Scientist: The target is a TolC family protein from a Rhodospirillaceae bacterium: MKLSWQSLLTARNRLDLLENAVNIATEVFISRKKLREAGKETVINVLDAENEVSNAQINYTAASYDERLSIYQLLLSMGRLNPAFLNLS

The starting antibody Fv, numbered sequentially along each chain, is: VH: EVQLVESGGGLVKPGGSLRLSCAASGYTSNIRGMHWVRQAPGKGLEWIGYIRPFLDETHYNEKFKTRFTISVDKAKNSAYLQMNSLRAEDTAVYYCTRELPGQYYFAYWGQGTLVTVSS VL: DIQMTQSPSSLSASVGDRVTITCRASEDINDFLAWYQQKPGKVPKLLIYDADNLQTGVPSRFSGTGSGTDYTLTISSLQPEDVATYFCQQYTFLSYTFGQGTKLEIK

Modelled complex:
């Protein structure tokens, strides 16, 4: 079904955006840790940046499951859903 | 910028084991997949499997799943291919490769390492 | 697993010829297909992604078409440096299978 293929494409585009968000949040966190070591940043701001990394990672992980669901839905609609084809570890 | 260097290839007897390494340098992300692909002399490309280090997720071509294992050392920015119960038909050049950000195809290839399985 | 079948297995053509290579998937892969060029003694190089998108730095004489299960790589005017083996590859359902390759030679 064309809508199921569109769902997979949308999920993959979202993963790209969320990957970038993880990278940006991580760069901010590293930068604030360095500023804290130099006495130029508060502990609260370092912890806030660390929390933002965790939030970005959670969002990416959730989106990765959505991609997997889209793949499984396509395989089911095609009559191909079985343990060997899933090949998960 | 991104460079992939495979190592660990060599001569091994049938039934033996060998561990290949893929060291990545330049800008790399723990999010994108690191893949292993092989090419027997004069033959085509054969996808072995991948690992996505961030998700700690692996998938394998069913042909190799029982004998080959992919792992990663995030601190060294390196991936590994453990090959067990090697056979003559496993003789090939083994490549590691990487996906482009946001894509599922292979833009970055190493130069390969030769594995020869022979008595 | 999705099987990828390329045709022809080998091909000889003259400089300036239009060359086509086809790739057929055993299942609908919805344009999740890439084409690679491997020159003798070299590592594979990405040419086309998502069926019809030209990778940066690839000459415009290369193009991709197709949909569903049937895909085609075209070289509009063959050049001597295009001697290589060409591979298609699908990336649809958590697996990444290649076609068997098409060896292209100059007459």
């Amino acid at each position: 079904m064309k809508l199921s293929w569109q769902s997979l494409l949308t999920a993959r585009n979202r993963l790209d955006l969320l990957e970038n968000a993880v990278n940006i949040a991580t760069e901010v966190f590293i930068s604030r840790k360095k500023l804290r070591e130099a006495g130029k940043e508060t502990v609260i701001n370092v912890l806030d940046a660390e929390n933002e990394v965790s939030n970005a990672q959670i969002n990416y992980t959730a989106a990765s499951y959505d991609e997997r669901l889209s793949i499984y839905q396509l395989l089911l609609s095609m009559g191909r859903l079985n343990p060997a084809f899933l090949n998960l570890s | 910028e991104v460079q992939l260097v495979e190592s660990g290839g060599g001569l091994v007897k049938p039934g033996g084991s060998l561990r290949l390494s893929c060291a990545a340098s330049g800008y790399t992300s723990n999010i994108r997949g690191m893949h292993w692909v092989r090419q027997a002399p004069g033959k085509g490309l054969e996808w072995i499997g991948y690992i996505r280090p961030f998700l700690d997720e692996t998938h394998y071509n069913e042909k190799f799943k029982t004998r080959f294992t992919i792992s990663v050392d995030k601190a060294k920015n390196s991936a590994y291919l453990q090959m067990n119960s090697l056979r003559a038909e496993d003789t090939a050049v083994y490549y590691c490769t990487r996906e482009l950000p946001g894509q599922y195809y292979f833009a970055y290839w190493g130069q390969g390492t030769l594995v020869t399985v022979s008595s | 697993d999705i099987q990828m079948t390329q045709s022809p297995s080998s091909l000889s053509a003259s400089v300036g010829d239009r060359v086509t290579i086809t790739c057929r998937a055993s299942e609908d892969i919805n344009d999740f297909l890439a084409w690679y060029q491997q020159k003798p003694g070299k590592v594979p190089k990405l040419l086309i992604y998502d069926a019809d998108n030209l990778q940066t730095g690839v000459p415009s004489r290369f193009s991709g078409t197709g949909s569903g299960t049937d895909y085609t790589l075209t070289i509009s005017s063959l050049q001597p440096e295009d001697v290589a083996t060409y591979f298609c590859q699908q990336y649809t359902f958590l697996s990444y299978t290649f076609g068997q390759g098409t060896k292209l030679e100059i007459k």

Colleague: The structures and binding effects, however plausible, are computed rather than measured.

Scientist: The first step pairs heavy-chain G102V with light-chain T92I. Gly102's backbone hydrogen-bonds to target Asp16, while Thr92 rests against target Trp5 and makes a backbone hydrogen bond to target Arg12. Is predicted binding stronger or weaker?

Colleague: Weaker, with no reliable pose. Either site may lack room for the extra bulk.

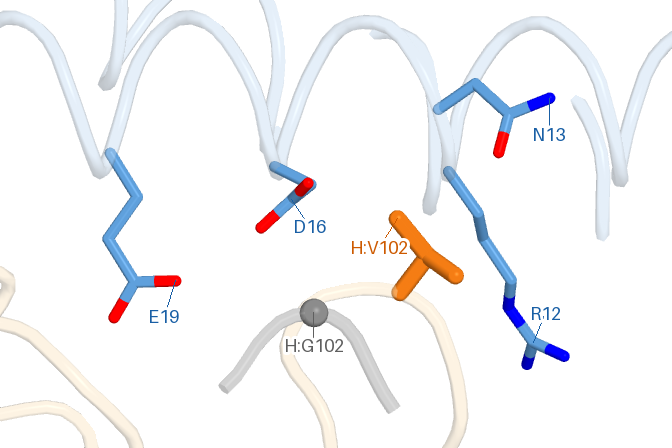
Heavy-chain G102V with target Arg12, Asn13, Asp16 and Glu19; close-ups show old side chains gray, new ones orange and target residues blue. These views use one predicted model apiece and draw its polar contacts as dashes; the text counts only contacts that most of the models share.

Scientist: Take heavy-chain L55T and H59V with light-chain N30Y. Leu55 contacts target Tyr60 and Thr61, His59 has no steady partner, and Asn30 meets target Trp5. A stronger or weaker candidate?

Colleague: Weaker, by prediction. The pose is uncertain, so the cause is unclear and the starting design stays.

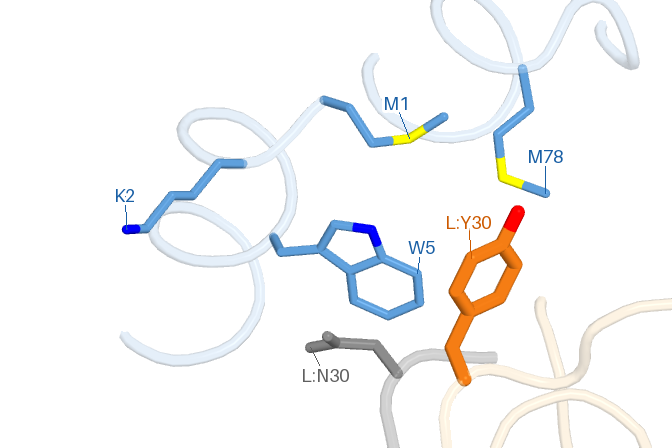
Light-chain N30Y with target Met1, Lys2, Trp5 and Met78.

Scientist: Do heavy-chain Q103R and light-chain D28Y improve or worsen modelled binding? Gln103 has no steady contact; Asp28 lies against target Trp5.

Colleague: They improve it, and this becomes the working design. Arg103 forms a salt bridge with target Asp16 and a hydrogen bond with target Asn13, while Tyr28 offers target Trp5 an aromatic partner. Either could account for the gain.

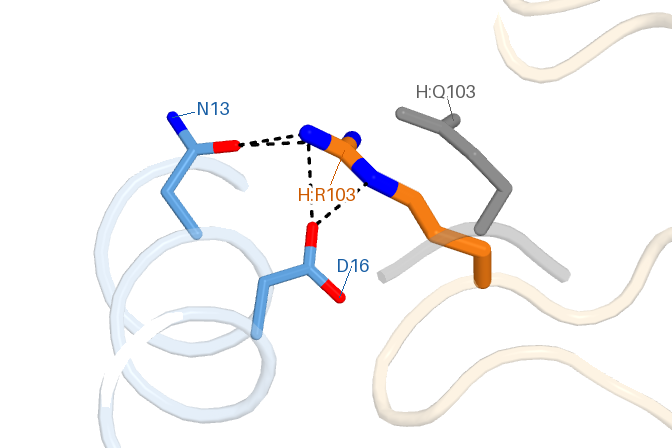
Heavy-chain Q103R with target Asn13 and Asp16.

Scientist: What is the expected effect of light-chain N30E, F32W and T92K? All three original residues touch target Trp5. Phe32 also contacts target Leu8, Leu9 and Arg12, and Thr92 has its backbone bond to that arginine.

Colleague: Greatly diminished binding is expected, with no dependable pose. New charges and a larger ring may disrupt this mostly hydrophobic patch.

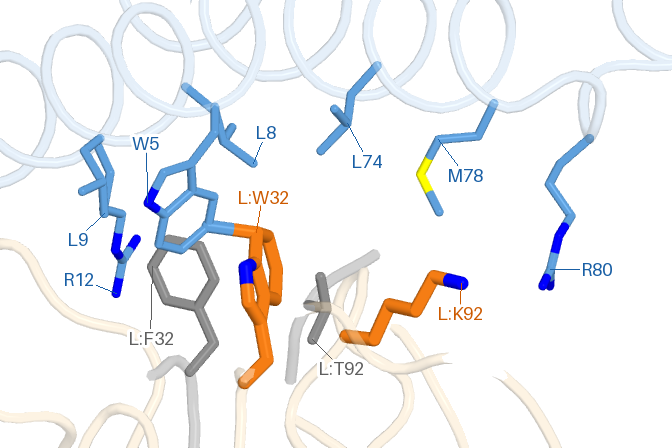
Light-chain F32W and T92K with target Trp5, Leu8, Leu9, Arg12, Leu74, Met78 and Arg80.

Scientist: Does light-chain F32V alone, replacing the ring against those four target residues, push predicted affinity up or down?

Colleague: Down. Valine only grazes target Trp5 and Arg12, and seems too short to cover the patch.

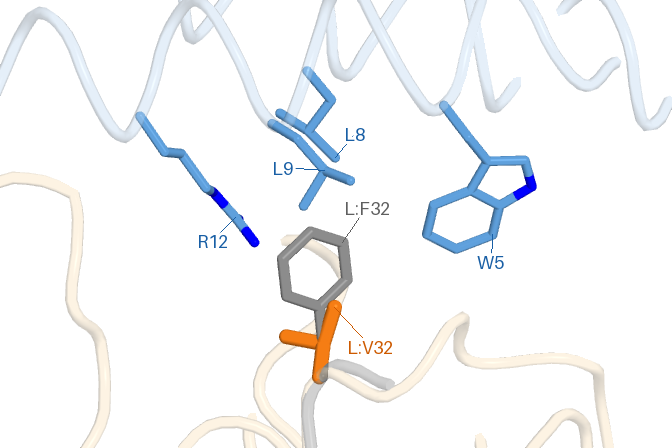
Light-chain F32V with target Trp5, Leu8, Leu9 and Arg12.

Scientist: Consider heavy-chain L55Y with light-chain N30Q and Y91V. Leu55 contacts target Tyr60 and Thr61, Asn30 meets target Trp5, and Tyr91's backbone bonds to target Arg12. Which way does modelled binding move?

Colleague: Downward. The pose shifts: Tyr55 meets target Ser64, Gln30 meets target Met1, and Val91 has no steady partner. Heavy-chain Tyr50 and Arg103 lose their bonds to target Arg68 and Asp16, respectively. The new contacts apparently fail to compensate.

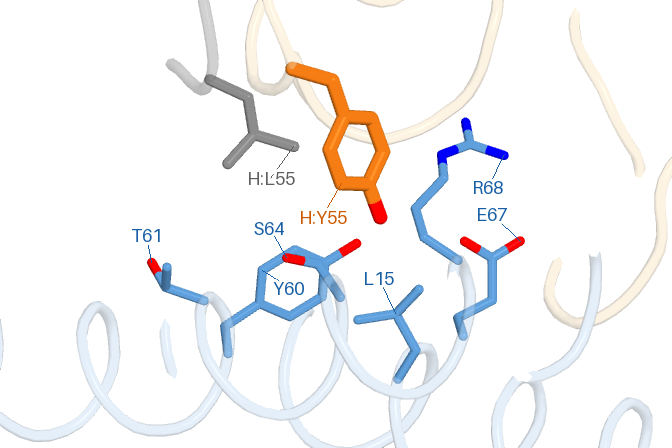
Heavy-chain L55Y with target Leu15, Tyr60, Thr61, Ser64, Glu67 and Arg68.

Scientist: Now heavy-chain S29Y, G33A and E57R. Ser29 brushes target Glu19 and Asn23, Gly33 has no steady contact, and Glu57 forms a salt bridge with target Arg68. Stronger or weaker predicted binding?

Colleague: Stronger, so all three join the working design. Arg57 hydrogen-bonds to target Ser64 and lies against target Tyr65, perhaps offsetting the like charge of target Arg68. Tyr29 and Ala33 only graze target Glu27 and Glu19, respectively. No substitution can take sole credit, but the old salt bridge appears dispensable.

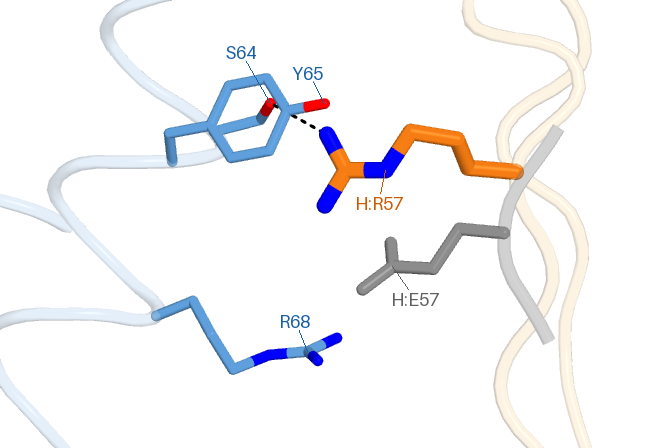
Heavy-chain E57R with target Ser64, Tyr65 and Arg68.

Scientist: Heavy-chain Tyr50 hydrogen-bonds to target Arg68. Would Y50R make a stronger or weaker candidate?

Colleague: Weaker, the prediction suggests. The hydrogen bond gives way to another positive charge near target Arg68, probably adding repulsion.

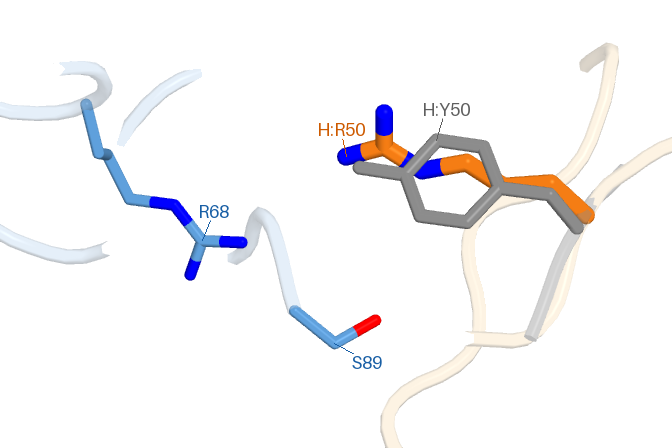
Heavy-chain Y50R with target Arg68 and Ser89.

Scientist: Heavy-chain Ile31 contacts target Val22 and Tyr60, while Arg32 lies against target Glu19 and hydrogen-bonds to target Asn20. Do I31L and R32Q improve or worsen predicted binding?

Colleague: They worsen it. Both replacements merely skim target Glu19, with Leu31 also brushing target Asn23. Isoleucine's shape, arginine's reach and charge, or both may matter.

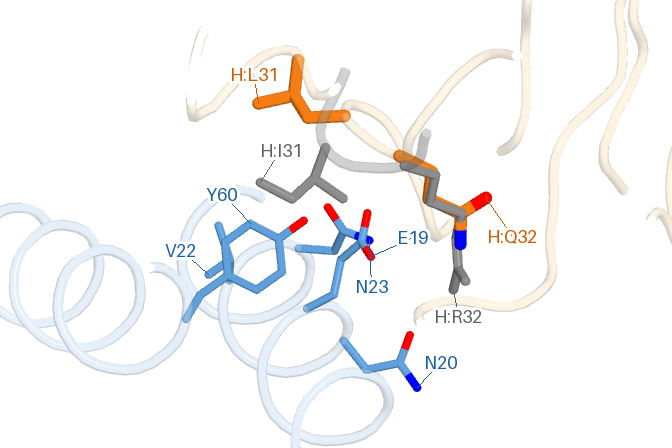
Heavy-chain I31L and R32Q with target Glu19, Asn20, Val22, Asn23 and Tyr60.

Scientist: What should I expect from heavy-chain Y29F with light-chain F32I? Tyr29 grazes target Glu27; Phe32 now contacts target Trp5 and Leu8.

Colleague: Diminished binding is expected. Phe29 has no steady contact, and Ile32 touches target Trp5 and Leu9. As with valine, a branched side chain may substitute poorly for the flat ring, though the lost tyrosine hydroxyl could contribute.

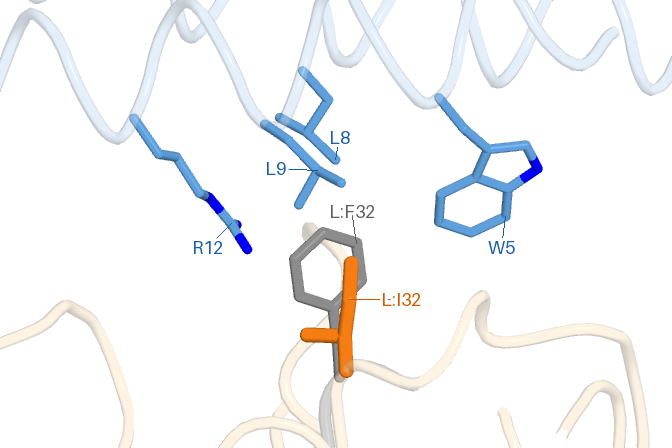
Light-chain F32I with target Trp5, Leu8, Leu9 and Arg12.

Scientist: Heavy-chain Phe54 contacts target Val22, Gln57 and Tyr60, and Gly102 now skims target Arg12 and Leu15. Do F54V and G102P push predicted affinity up or down?

Colleague: Far down. Val54 keeps only target Tyr60. Pro102 presses against target Asp16, which loses its salt bridge to heavy-chain Arg103, although new bridges form elsewhere. Lost aromatic contact and a stiffer loop are both plausible causes.

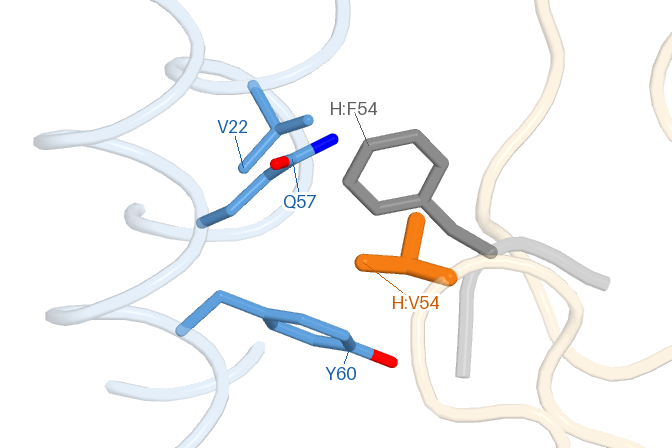
Heavy-chain F54V with target Val22, Gln57 and Tyr60.

Scientist: In which direction does heavy-chain G102E alone, replacing that lightly touching glycine, push modelled binding?

Colleague: Steeply downward. Glu102 makes a backbone hydrogen bond to target Asp16 but puts a negative charge beside it, and heavy-chain Arg103 again loses its bridge. Repulsion may contribute, but variants with uncharged valine and proline also fare poorly, suggesting a need for glycine's smallness or flexibility.

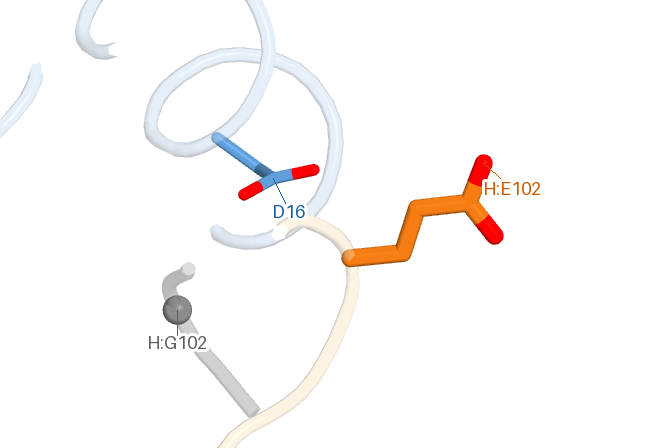
Heavy-chain G102E with target Asp16, the old binder laid onto the new pose.

Scientist: Light-chain Phe93 sits among target Trp5, Ile71, Leu74 and Leu75. Is predicted binding stronger or weaker with F93W?

Colleague: Weaker. Tryptophan gains target Met78 but loses target Trp5 and Leu74. The larger ring probably fits this hydrophobic pocket less well.

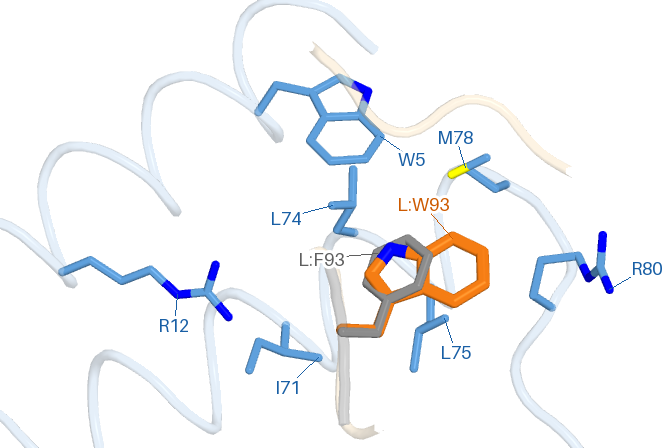
Light-chain F93W with target Trp5, Arg12, Ile71, Leu74, Leu75, Met78 and Arg80.

Scientist: Light-chain Thr92 still touches target Trp5 and bonds through its backbone to target Arg12. Would T92Y alone be a stronger or weaker candidate?

Colleague: Much weaker, by prediction, with no trustworthy pose. Variants carrying isoleucine or lysine here also lack one, so space may be tight.

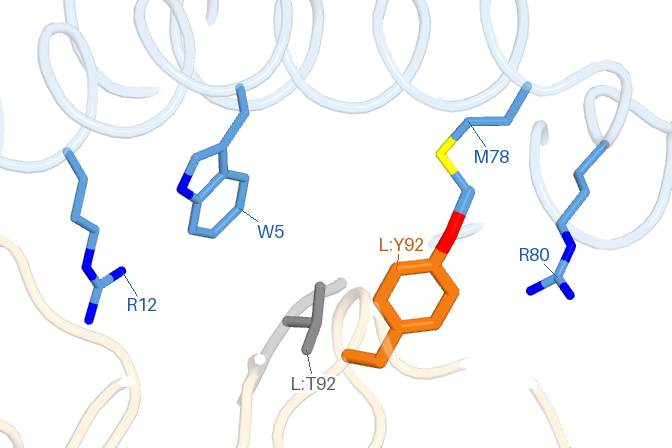
Light-chain T92Y with target Trp5, Arg12, Met78 and Arg80.

Scientist: Heavy-chain Pro101 rests against target Asp16. Does P101R improve or worsen predicted binding?

Colleague: It improves it greatly and enters the working design. Arg101 itself only brushes target Arg12 and Asp16, so its own contacts don't explain the gain. Elsewhere, heavy-chain Asn30 gains a hydrogen bond to target Asn23, and heavy-chain Arg32 and Arg52 gain salt bridges to target Asp16 and Glu19, respectively. Heavy-chain Arg103 loses its bridge, so that bond is evidently not essential. Removing proline may let the loops settle better against this acidic patch.

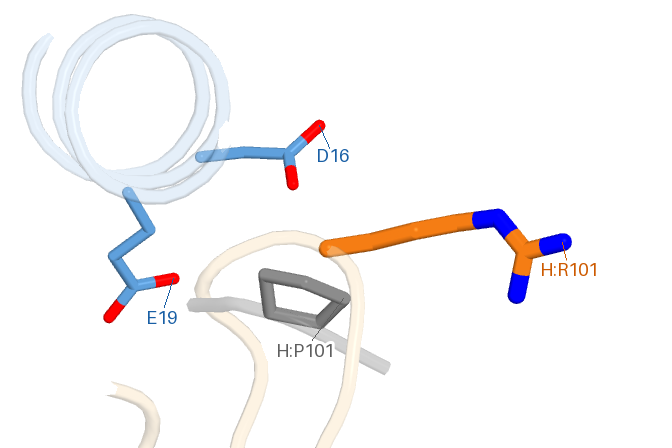
Heavy-chain P101R with target Asp16 and Glu19.

Scientist: Which design comes out best overall?

Colleague: That one, predicted to bind far better than the start, with a confidently modelled interface. It carries heavy-chain S29Y, G33A, E57R, P101R and Q103R, plus light-chain D28Y: VH: EVQLVESGGGLVKPGGSLRLSCAASGYTYNIRAMHWVRQAPGKGLEWIGYIRPFLDRTHYNEKFKTRFTISVDKAKNSAYLQMNSLRAEDTAVYYCTRELRGRYYFAYWGQGTLVTVSS VL: DIQMTQSPSSLSASVGDRVTITCRASEYINDFLAWYQQKPGKVPKLLIYDADNLQTGVPSRFSGTGSGTDYTLTISSLQPEDVATYFCQQYTFLSYTFGQGTKLEIK

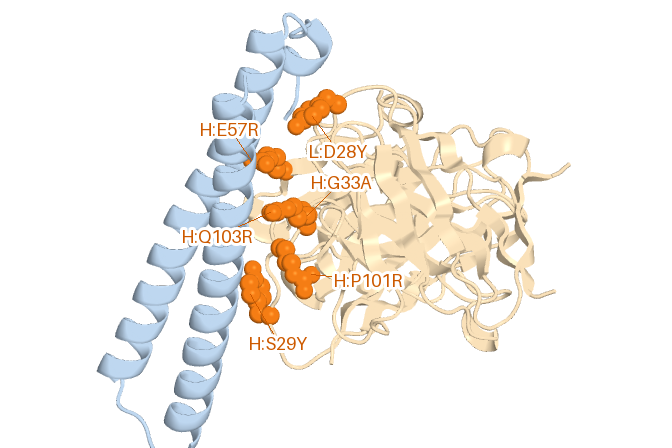
The final complex, with the target pale blue, the binder pale orange and side chains that differ from the start as orange spheres.

Scientist: What does this target want from a binder?

Colleague: The predictions favor aromatic cover for its hydrophobic patches. Light-chain Phe32 covers target Trp5, Leu8 and Leu9, while light-chain Phe93 fits among target Trp5, Ile71, Leu74, Leu75 and Met78. Around target Tyr60, they favor keeping heavy-chain Ile31, Phe54 and Leu55, though these change only alongside other substitutions.

They also favor positive charge around target Asp16 and Glu19, supplied by heavy-chain arginines 32, 52, 101 and 103, and a neutral hydrogen-bonding partner for target Arg68 in heavy-chain Tyr50.

They disfavor replacing heavy-chain Gly102, enlarging light-chain Thr92, putting arginine at heavy-chain position 50, shrinking light-chain Phe32 or enlarging light-chain Phe93.